Engineer: The target is the Conodipine-M alpha chain from Ostreidae, possibly a single domain of it: MKTACVLLGLLTVSVSASDYCQEHAPAGAVNGCSVPLLHFQYEPQFTPSCNKHDICYHCGHHFGITRSQCDHKFLNNMKATCVSKKRLINCQHSAEAFFAAVRTAGGLFYMSDTPHYCIESWVRHCLT

The starting design is a minibinder of 93 residues: MSKKEEDALKQAIIDPKLFVVFVLLLQYADNPNNAKIGKDTQKAIKNARSVTKTLGVDTSGADSLIKKFDAHLKTGDQEKFRDFMSTFVRVVS

The two are predicted to dock like this:
């Protein structure tokens, strides 16, 4: 299950110019909101938050940021994208479901041996 | 086998059942009035609880979640679904 998030990232080359972390990260460092075999209505909307979370898992240890801190930033970042009044509650609950998944299953992906790129200046912009 | 190793093995058996719950909740949150996804989610939570119980692991968190989700399904009340999601977030935090 946890390895499937990496596989989905290999199937797409599309890059949104508005996604700073996607634009600066080396190949394979971000994988969006990869959920095996499933696509969700808010997946494109949450992708920049998912990419930040990927960088936080890869580089957070280098900066003294715990996995729990990465996960709570992820929840807050996703909820901040929920601006439509018509679907506000649905969006917030979808973010909460993603948060629950990473709280339960994310421990294998949080790196204690951080990649060398974590020292690069763009990385700090993804840890917010 | 140590107690710590035994607990880790039990969690590894439970985790696939929890993953099914998370996938269904992602779908259900998109479509919270969808009766089929709601019923499938209910079954997934009960299945995860059943495996947890069989392994002798505490089920009190799963029992609370089942009770709250059932209350939502019986009424269609979205505040009860919000209460369920709030509780779920708190439990995994």
């Amino acid at each position: 299950m946890k390895t499937a998030c990496v596989l989905l990232g290999l199937l797409t080359v599309s890059v949104s110019a508005s996604d700073y972390c996607q634009e600066h990260a080396p190949a394979g460092a971000v994988n969006g909101c990869s959920v095996p075999l499933l696509h969700f209505q808010y997946e494109p909307q949450f992708t920049p938050s998912c990419n930040k979370h990927d960088i936080c898992y890869h580089c957070g240890h280098h900066f003294g940021i715990t996995r729990s801190q990465c996960d709570h930033k992820f929840l807050n970042n996703m909820k901040a994208t929920c601006v439509s009044k018509k679907r506000l509650i649905n969006c917030q609950h979808s973010a909460e479901a993603f948060f629950a998944a990473v709280r339960t299953a994310g421990g294998l992906f949080y790196m204690s041996d951080t990649p060398h790129y974590c020292i690069e200046s763009w990385v700090r912009h993804c840890l917010t | 086998m140590s107690k710590k190793e035994e607990d880790a093995l039990k969690q590894a058996i439970i985790d696939p059942k929890l993953f099914v719950v998370f996938v269904l909740l992602l779908q259900y949150a998109d479509n919270p009035n969808n009766a089929k996804i709601g019923k499938d989610t209910q079954k997934a939570i009960k299945n995860a609880r059943s495996v947890t119980k069989t392994l002798g692991v505490d089920t009190s968190g799963a029992d609370s979640l089942i009770k709250k989700f059932d209350a939502h399904l019986k009424t269609g009340d979205q505040e009860k679904f919000r209460d369920f999601m709030s509780t779920f977030v708190r439990v995994v935090s």

How does it sit on the target?

Analyst: Every structure and binding outcome here is a computed prediction, with no measurement behind it. The binder lays helices 1 and 4 against a target helix. From helix 1, Leu18 touches the target's Thr104, Phe22 covers Ala100, Ala101 and Thr104, Leu26 meets Ala97 and Phe98, and Ala29 rests on His93. Binder Val23, Leu26 and Asp30 reach a target loop at Leu38, Phe40 and Gln41, respectively. From helix 4, Phe81, Arg82 and Met85 gather around target His93, while Phe88, Val89, Val92 and the terminal Ser93 follow the target from Glu96 to Arg103.

Engineer: Call the best design so far the parent. Is the binder mutation H72F favourable for binding?

Analyst: No, it is predicted to be strongly unfavourable. The binder's His72, in helix 3, has no stable contact with the target, yet the variant cannot be placed reliably in a complex. The contacts don't explain this.

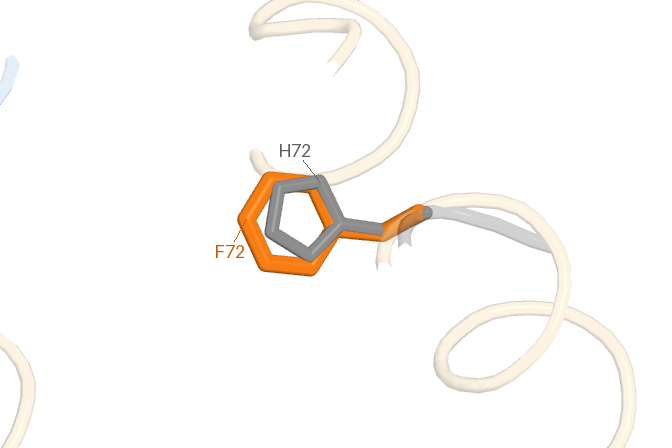
H72F, with the old side chain gray and the new one orange; target residues, blue in close-ups, are too distant to appear. Dashes in these pictures mark polar contacts in a single prediction; only those that persist from model to model count as bonds in the text.

Engineer: Would you expect R82S to destabilise the complex?

Analyst: No, the complex is likely much more stable. In helix 4, Arg82 lies against target His93, whereas serine forms a hydrogen bond with it. Binder Asp30 also gains a backbone hydrogen bond with target Asn90. A short polar side chain seems to suit the histidine better than a long, flexible one. This variant becomes the parent.

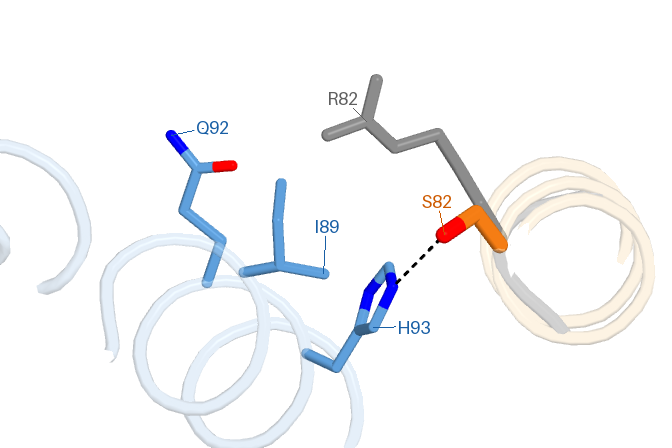
R82S beside target Ile89, Gln92 and His93.

Engineer: What is the expected affinity change for A29K with M85H?

Analyst: A large predicted decrease. In the parent, Ala29 touches target His93 and Met85 spans His93, Glu96 and Ala97; the variant has no dependable binding arrangement. Lysine or histidine may crowd this patch, but their effects can't be separated.

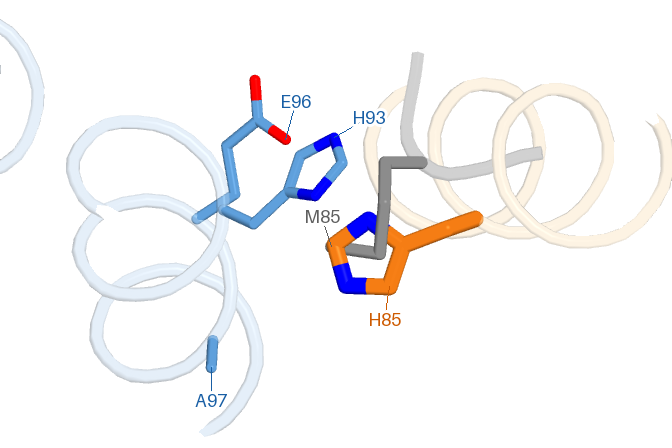
M85H with target His93, Glu96 and Ala97.

Engineer: Is S93L a favourable change?

Analyst: No, the prediction is strongly unfavourable. The binder's terminal Ser93 has a backbone hydrogen bond with target Arg103, and with leucine the whole placement becomes uncertain. Leucine could in principle make the same bond, so the cause is unclear.

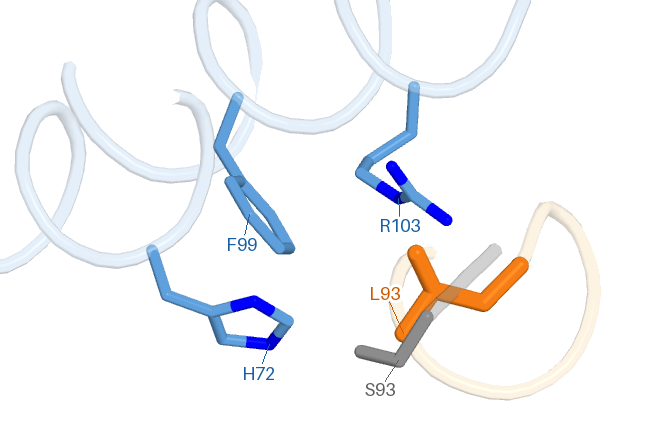
S93L near target His72, Phe99 and Arg103.

Engineer: Would D30L destabilise the complex?

Analyst: Yes, it is likely destabilised. In this parent, Asp30 of helix 1 forms a salt bridge and a backbone hydrogen bond with target Arg87. Leucine keeps the contacts with target Gln41 and Asn90 and adds Tyr42, but loses Arg87. The added nonpolar contact probably cannot replace the charge pairing.

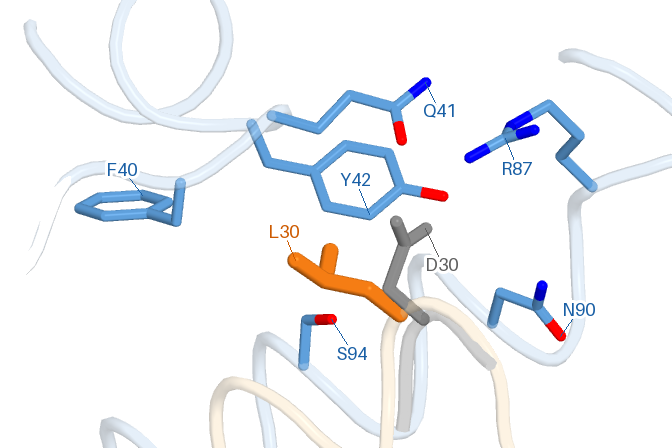
D30L among target Phe40, Gln41, Tyr42, Arg87 and Asn90.

Engineer: What affinity change is expected for L25R?

Analyst: A large decrease is expected. Leu25 in helix 1 only grazes target Ala97, and arginine finds no lasting partner. Binder Phe22, Ala29 and Asp30 also lose contacts with target Ala101, His93 and Arg87, respectively, suggesting that the long, charged side chain disturbs how the helix sits.

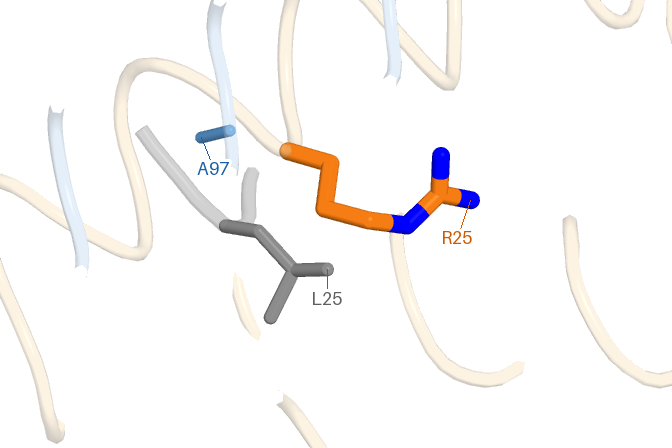
L25R next to target Ala97.

Engineer: Is T54I together with V89L favourable?

Analyst: No, the pair is predicted to be very unfavourable. Position 54 in helix 2 stays off the target, and Leu89 in helix 4 touches target Glu96 and Phe99 as valine does. Elsewhere, binder Leu26 parts from target Ser94 and Met85 from Ala97, and Asp30 loses its backbone bond with Asn90. The helices may shift, but neither mutation can be singled out.

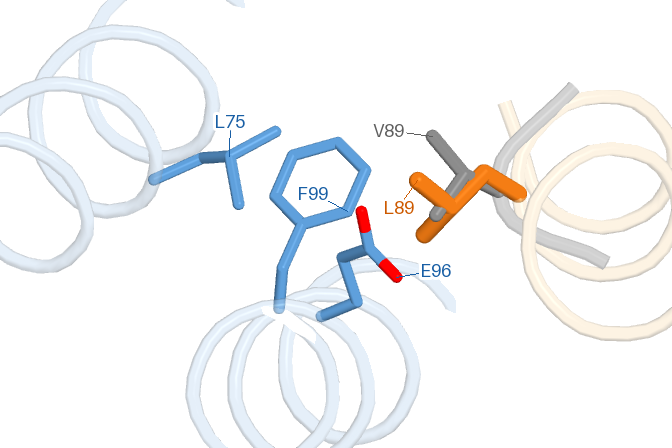
V89L with target Leu75, Glu96 and Phe99.

Engineer: Would you expect A29I with R90E to destabilise the complex?

Analyst: No, it is likely stabilised. Ile29 keeps alanine's contact with target His93 and extends to Asn90, while binder position 90, in helix 4, has no steady contact either way. Binder Gln27 gains a hydrogen bond to the backbone of target His39, and Asp30 meets Phe40 while giving up its backbone bonds with Arg87 and Asn90. Fuller packing by isoleucine is plausible, though its effect isn't isolated. Both mutations join R82S in the parent.

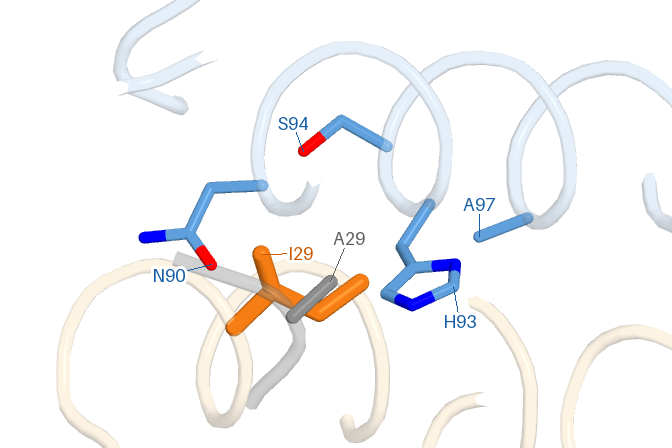
A29I facing target Asn90, His93, Ser94 and Ala97.

Engineer: What is the expected affinity change for I29S?

Analyst: A predicted decrease. Serine touches target His93 and Ser94 but no longer reaches Asn90. Binder Leu26 picks up target Phe98, while Phe19 loses Val35 and Gln27 its bond to His39. This supports the idea that a branched, nonpolar side chain fills position 29 well.

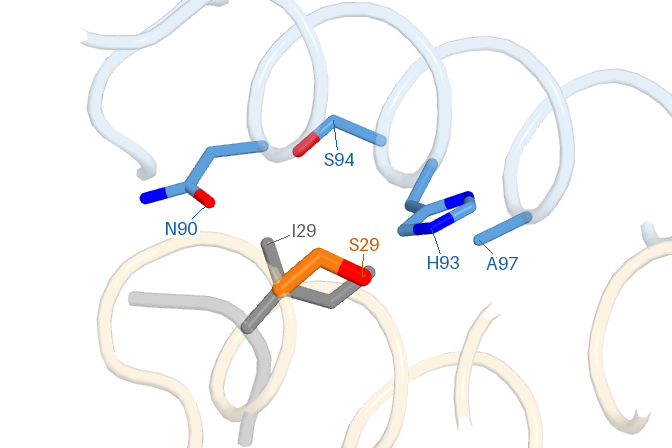
I29S facing target Asn90, His93, Ser94 and Ala97.

Engineer: Is L26A with V89L favourable for binding?

Analyst: No, it is modelled as unfavourable. Leu26 bridges the target's loop and helix through Leu38, Phe40, Ser94 and Ala97, and alanine retains only Phe40. Leu89 keeps valine's partners, but binder Met85 again loses target Ala97. Shortening that hydrophobic bridge probably costs something, although V89L may contribute.

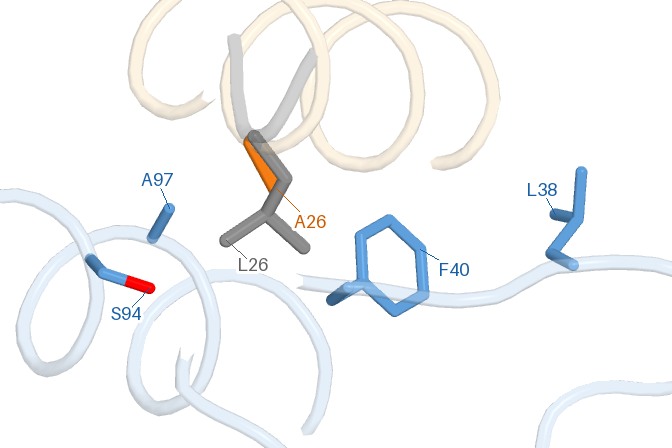
L26A among target Leu38, Phe40, Ser94 and Ala97.

Engineer: Would Q78I destabilise the complex?

Analyst: No, stability likely stays about the same. Gln78 in helix 4 brushes target Ile89 and His93, and isoleucine settles against Ile89. Helix 1 gains contacts with target Phe98 and Ser94 but loses those with Val35 and His39, so the changes may cancel. The parent keeps Gln78.

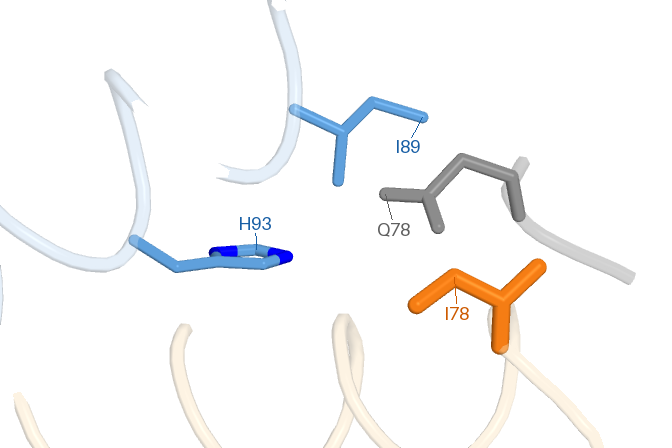
Q78I beside target Ile89 and His93.

Engineer: What affinity change do you expect for M85Y?

Analyst: A steep predicted drop. Met85 lies across target His93, Glu96 and Ala97, and with tyrosine no trustworthy complex emerges. The variant containing His85 fares similarly, so this spot may need a flexible chain and have little room for a rigid ring.

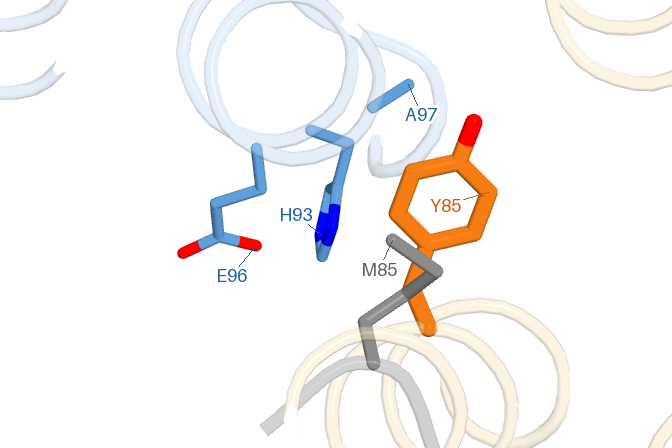
M85Y with target His93, Glu96 and Ala97.

Engineer: Is F22A a favourable change?

Analyst: Yes, it is predicted to be highly favourable. Alanine keeps phenylalanine's contacts with target Ala100 and Ala101 and drops Thr104. Binder Phe19 moves from target Val35 to Ala101, Leu26 gains Phe98, and Gln78 rests on Ile89. The target's alanines offer a fairly flat surface, so removing the ring may let the helices fit more closely. F22A is carried into the parent.

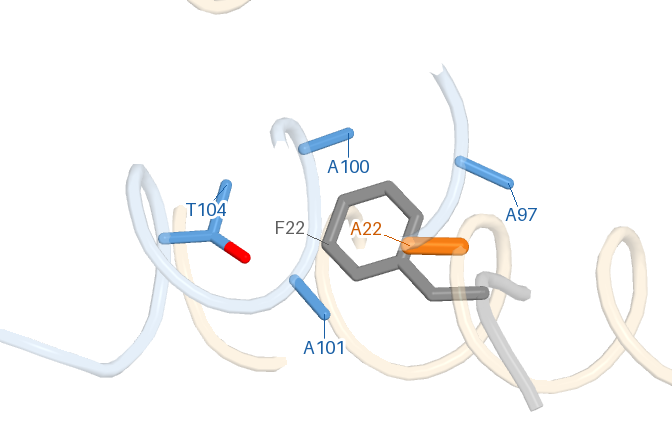
F22A opposite target Ala97, Ala100, Ala101 and Thr104.

Engineer: Would you expect S82D to destabilise the complex?

Analyst: No, stability is likely much the same. Aspartate keeps the hydrogen bond to target His93 and also leans on it, while binder Gln78 loses target Ile89. That fits a preference for a short hydrogen-bonding side chain. Ser82 stays.

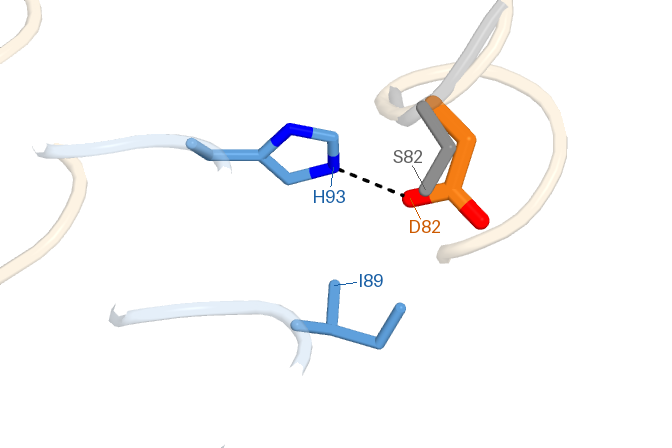
S82D beside target Ile89 and His93.

Engineer: What is the expected affinity change for V89E?

Analyst: None to speak of is predicted. Glutamate keeps valine's contact with target Phe99 and reaches Leu75, but brings its negative charge near Glu96. Binder Ser93 also loses its bond with target Arg103, and Gln78 its contact with Ile89. The extra reach may offset these costs, and Val89 stays.

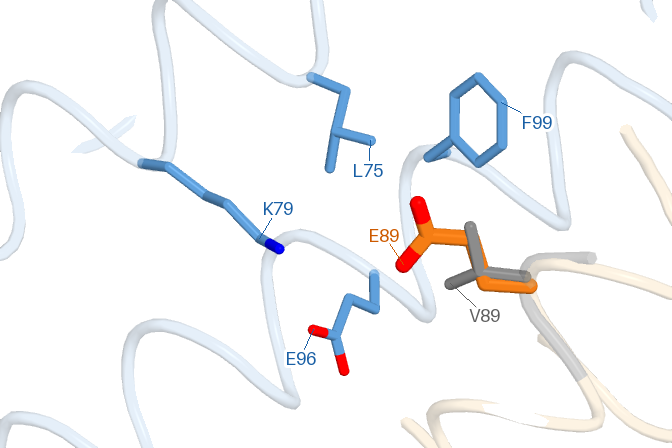
V89E among target Leu75, Lys79, Glu96 and Phe99.

Engineer: Is F19M with S93W favourable?

Analyst: It is predicted to be neutral. In helix 1, Phe19 touches target Ala101 and Ala105; methionine keeps Ala105 and makes a backbone hydrogen bond with Thr104. Trp93 retains the bond with target Arg103, adds one with His72, and lies against His72 and Phe99, while binder Val89 loses Phe99. Neither mutation is kept, but the result suggests that bulk alone doesn't explain S93L.

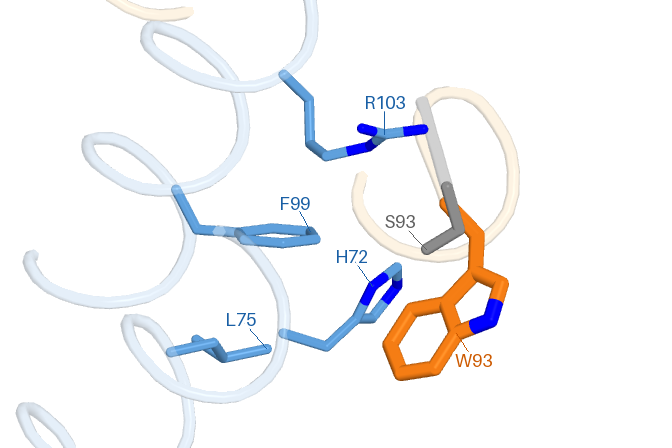
S93W near target His72, Leu75, Phe99 and Arg103.

Engineer: Would L18S destabilise the complex?

Analyst: No, its stability likely holds about level. Serine touches target Thr104 from helix 1 just as leucine does, so the larger hydrophobic side chain seems to add little. The parent is unchanged.

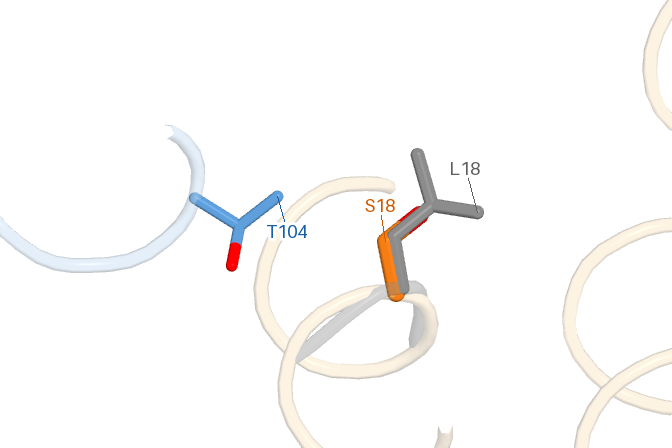
L18S next to target Thr104.

Engineer: What affinity change is expected for I45L?

Analyst: Essentially none is expected. Neither residue has a lasting target contact from helix 2, and the binder probably accommodates such a conservative swap. Ile45 stays.

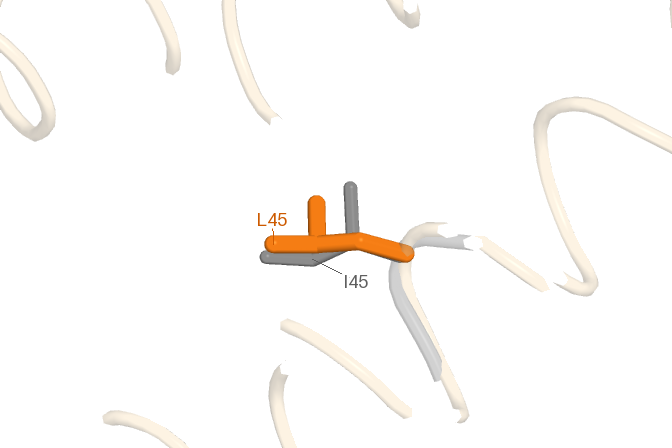
I45L, with no target residue near enough to draw.

Engineer: Which design ranks best overall?

Analyst: The one carrying F22A, A29I, R82S and R90E, which has a confidently modelled interface and is predicted to bind far better than the start: MSKKEEDALKQAIIDPKLFVVAVLLLQYIDNPNNAKIGKDTQKAIKNARSVTKTLGVDTSGADSLIKKFDAHLKTGDQEKFSDFMSTFVEVVS

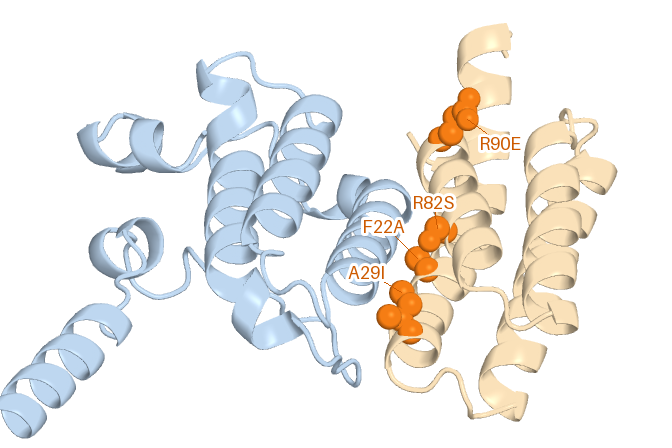
The whole final complex, with the target pale blue, the binder pale orange and the side chains that differ from the start as orange spheres.

Engineer: What does this target want from a binder?

Analyst: The predictions favour two helices fitted closely along the target's Ile89 to Ala105 stretch. On binder helix 1, that means a small residue at 22 opposite target Ala100 and Ala101, leucine at 26 bridging the target's helix and loop, and a branched hydrophobic residue at 29 against Asn90 and His93. Binder Gln27 and Asp30 supply hydrogen bonds to the target loop's backbone at His39 and Gln41.

On helix 4, they favour a short hydrogen-bonding residue at 82, serine or aspartate, for target His93, with Phe81 and a flexible Met85 alongside. Binder Phe88, Val89 and Val92 cover the surface around target Phe99 and Ala100, and the chain's end makes backbone hydrogen bonds with Arg103. Binder positions 18, 45 and 78 tolerate the mutations tried, and 89 tolerates glutamate.

The predictions argue against a bulky ring at 22 or 85, arginine at 25, serine at 29, leucine at 30 or 93, and phenylalanine at 72, even though that position lies off the interface. A29K, L26A, T54I and V89L appear only in unfavourable pairs, so the case against each is less certain.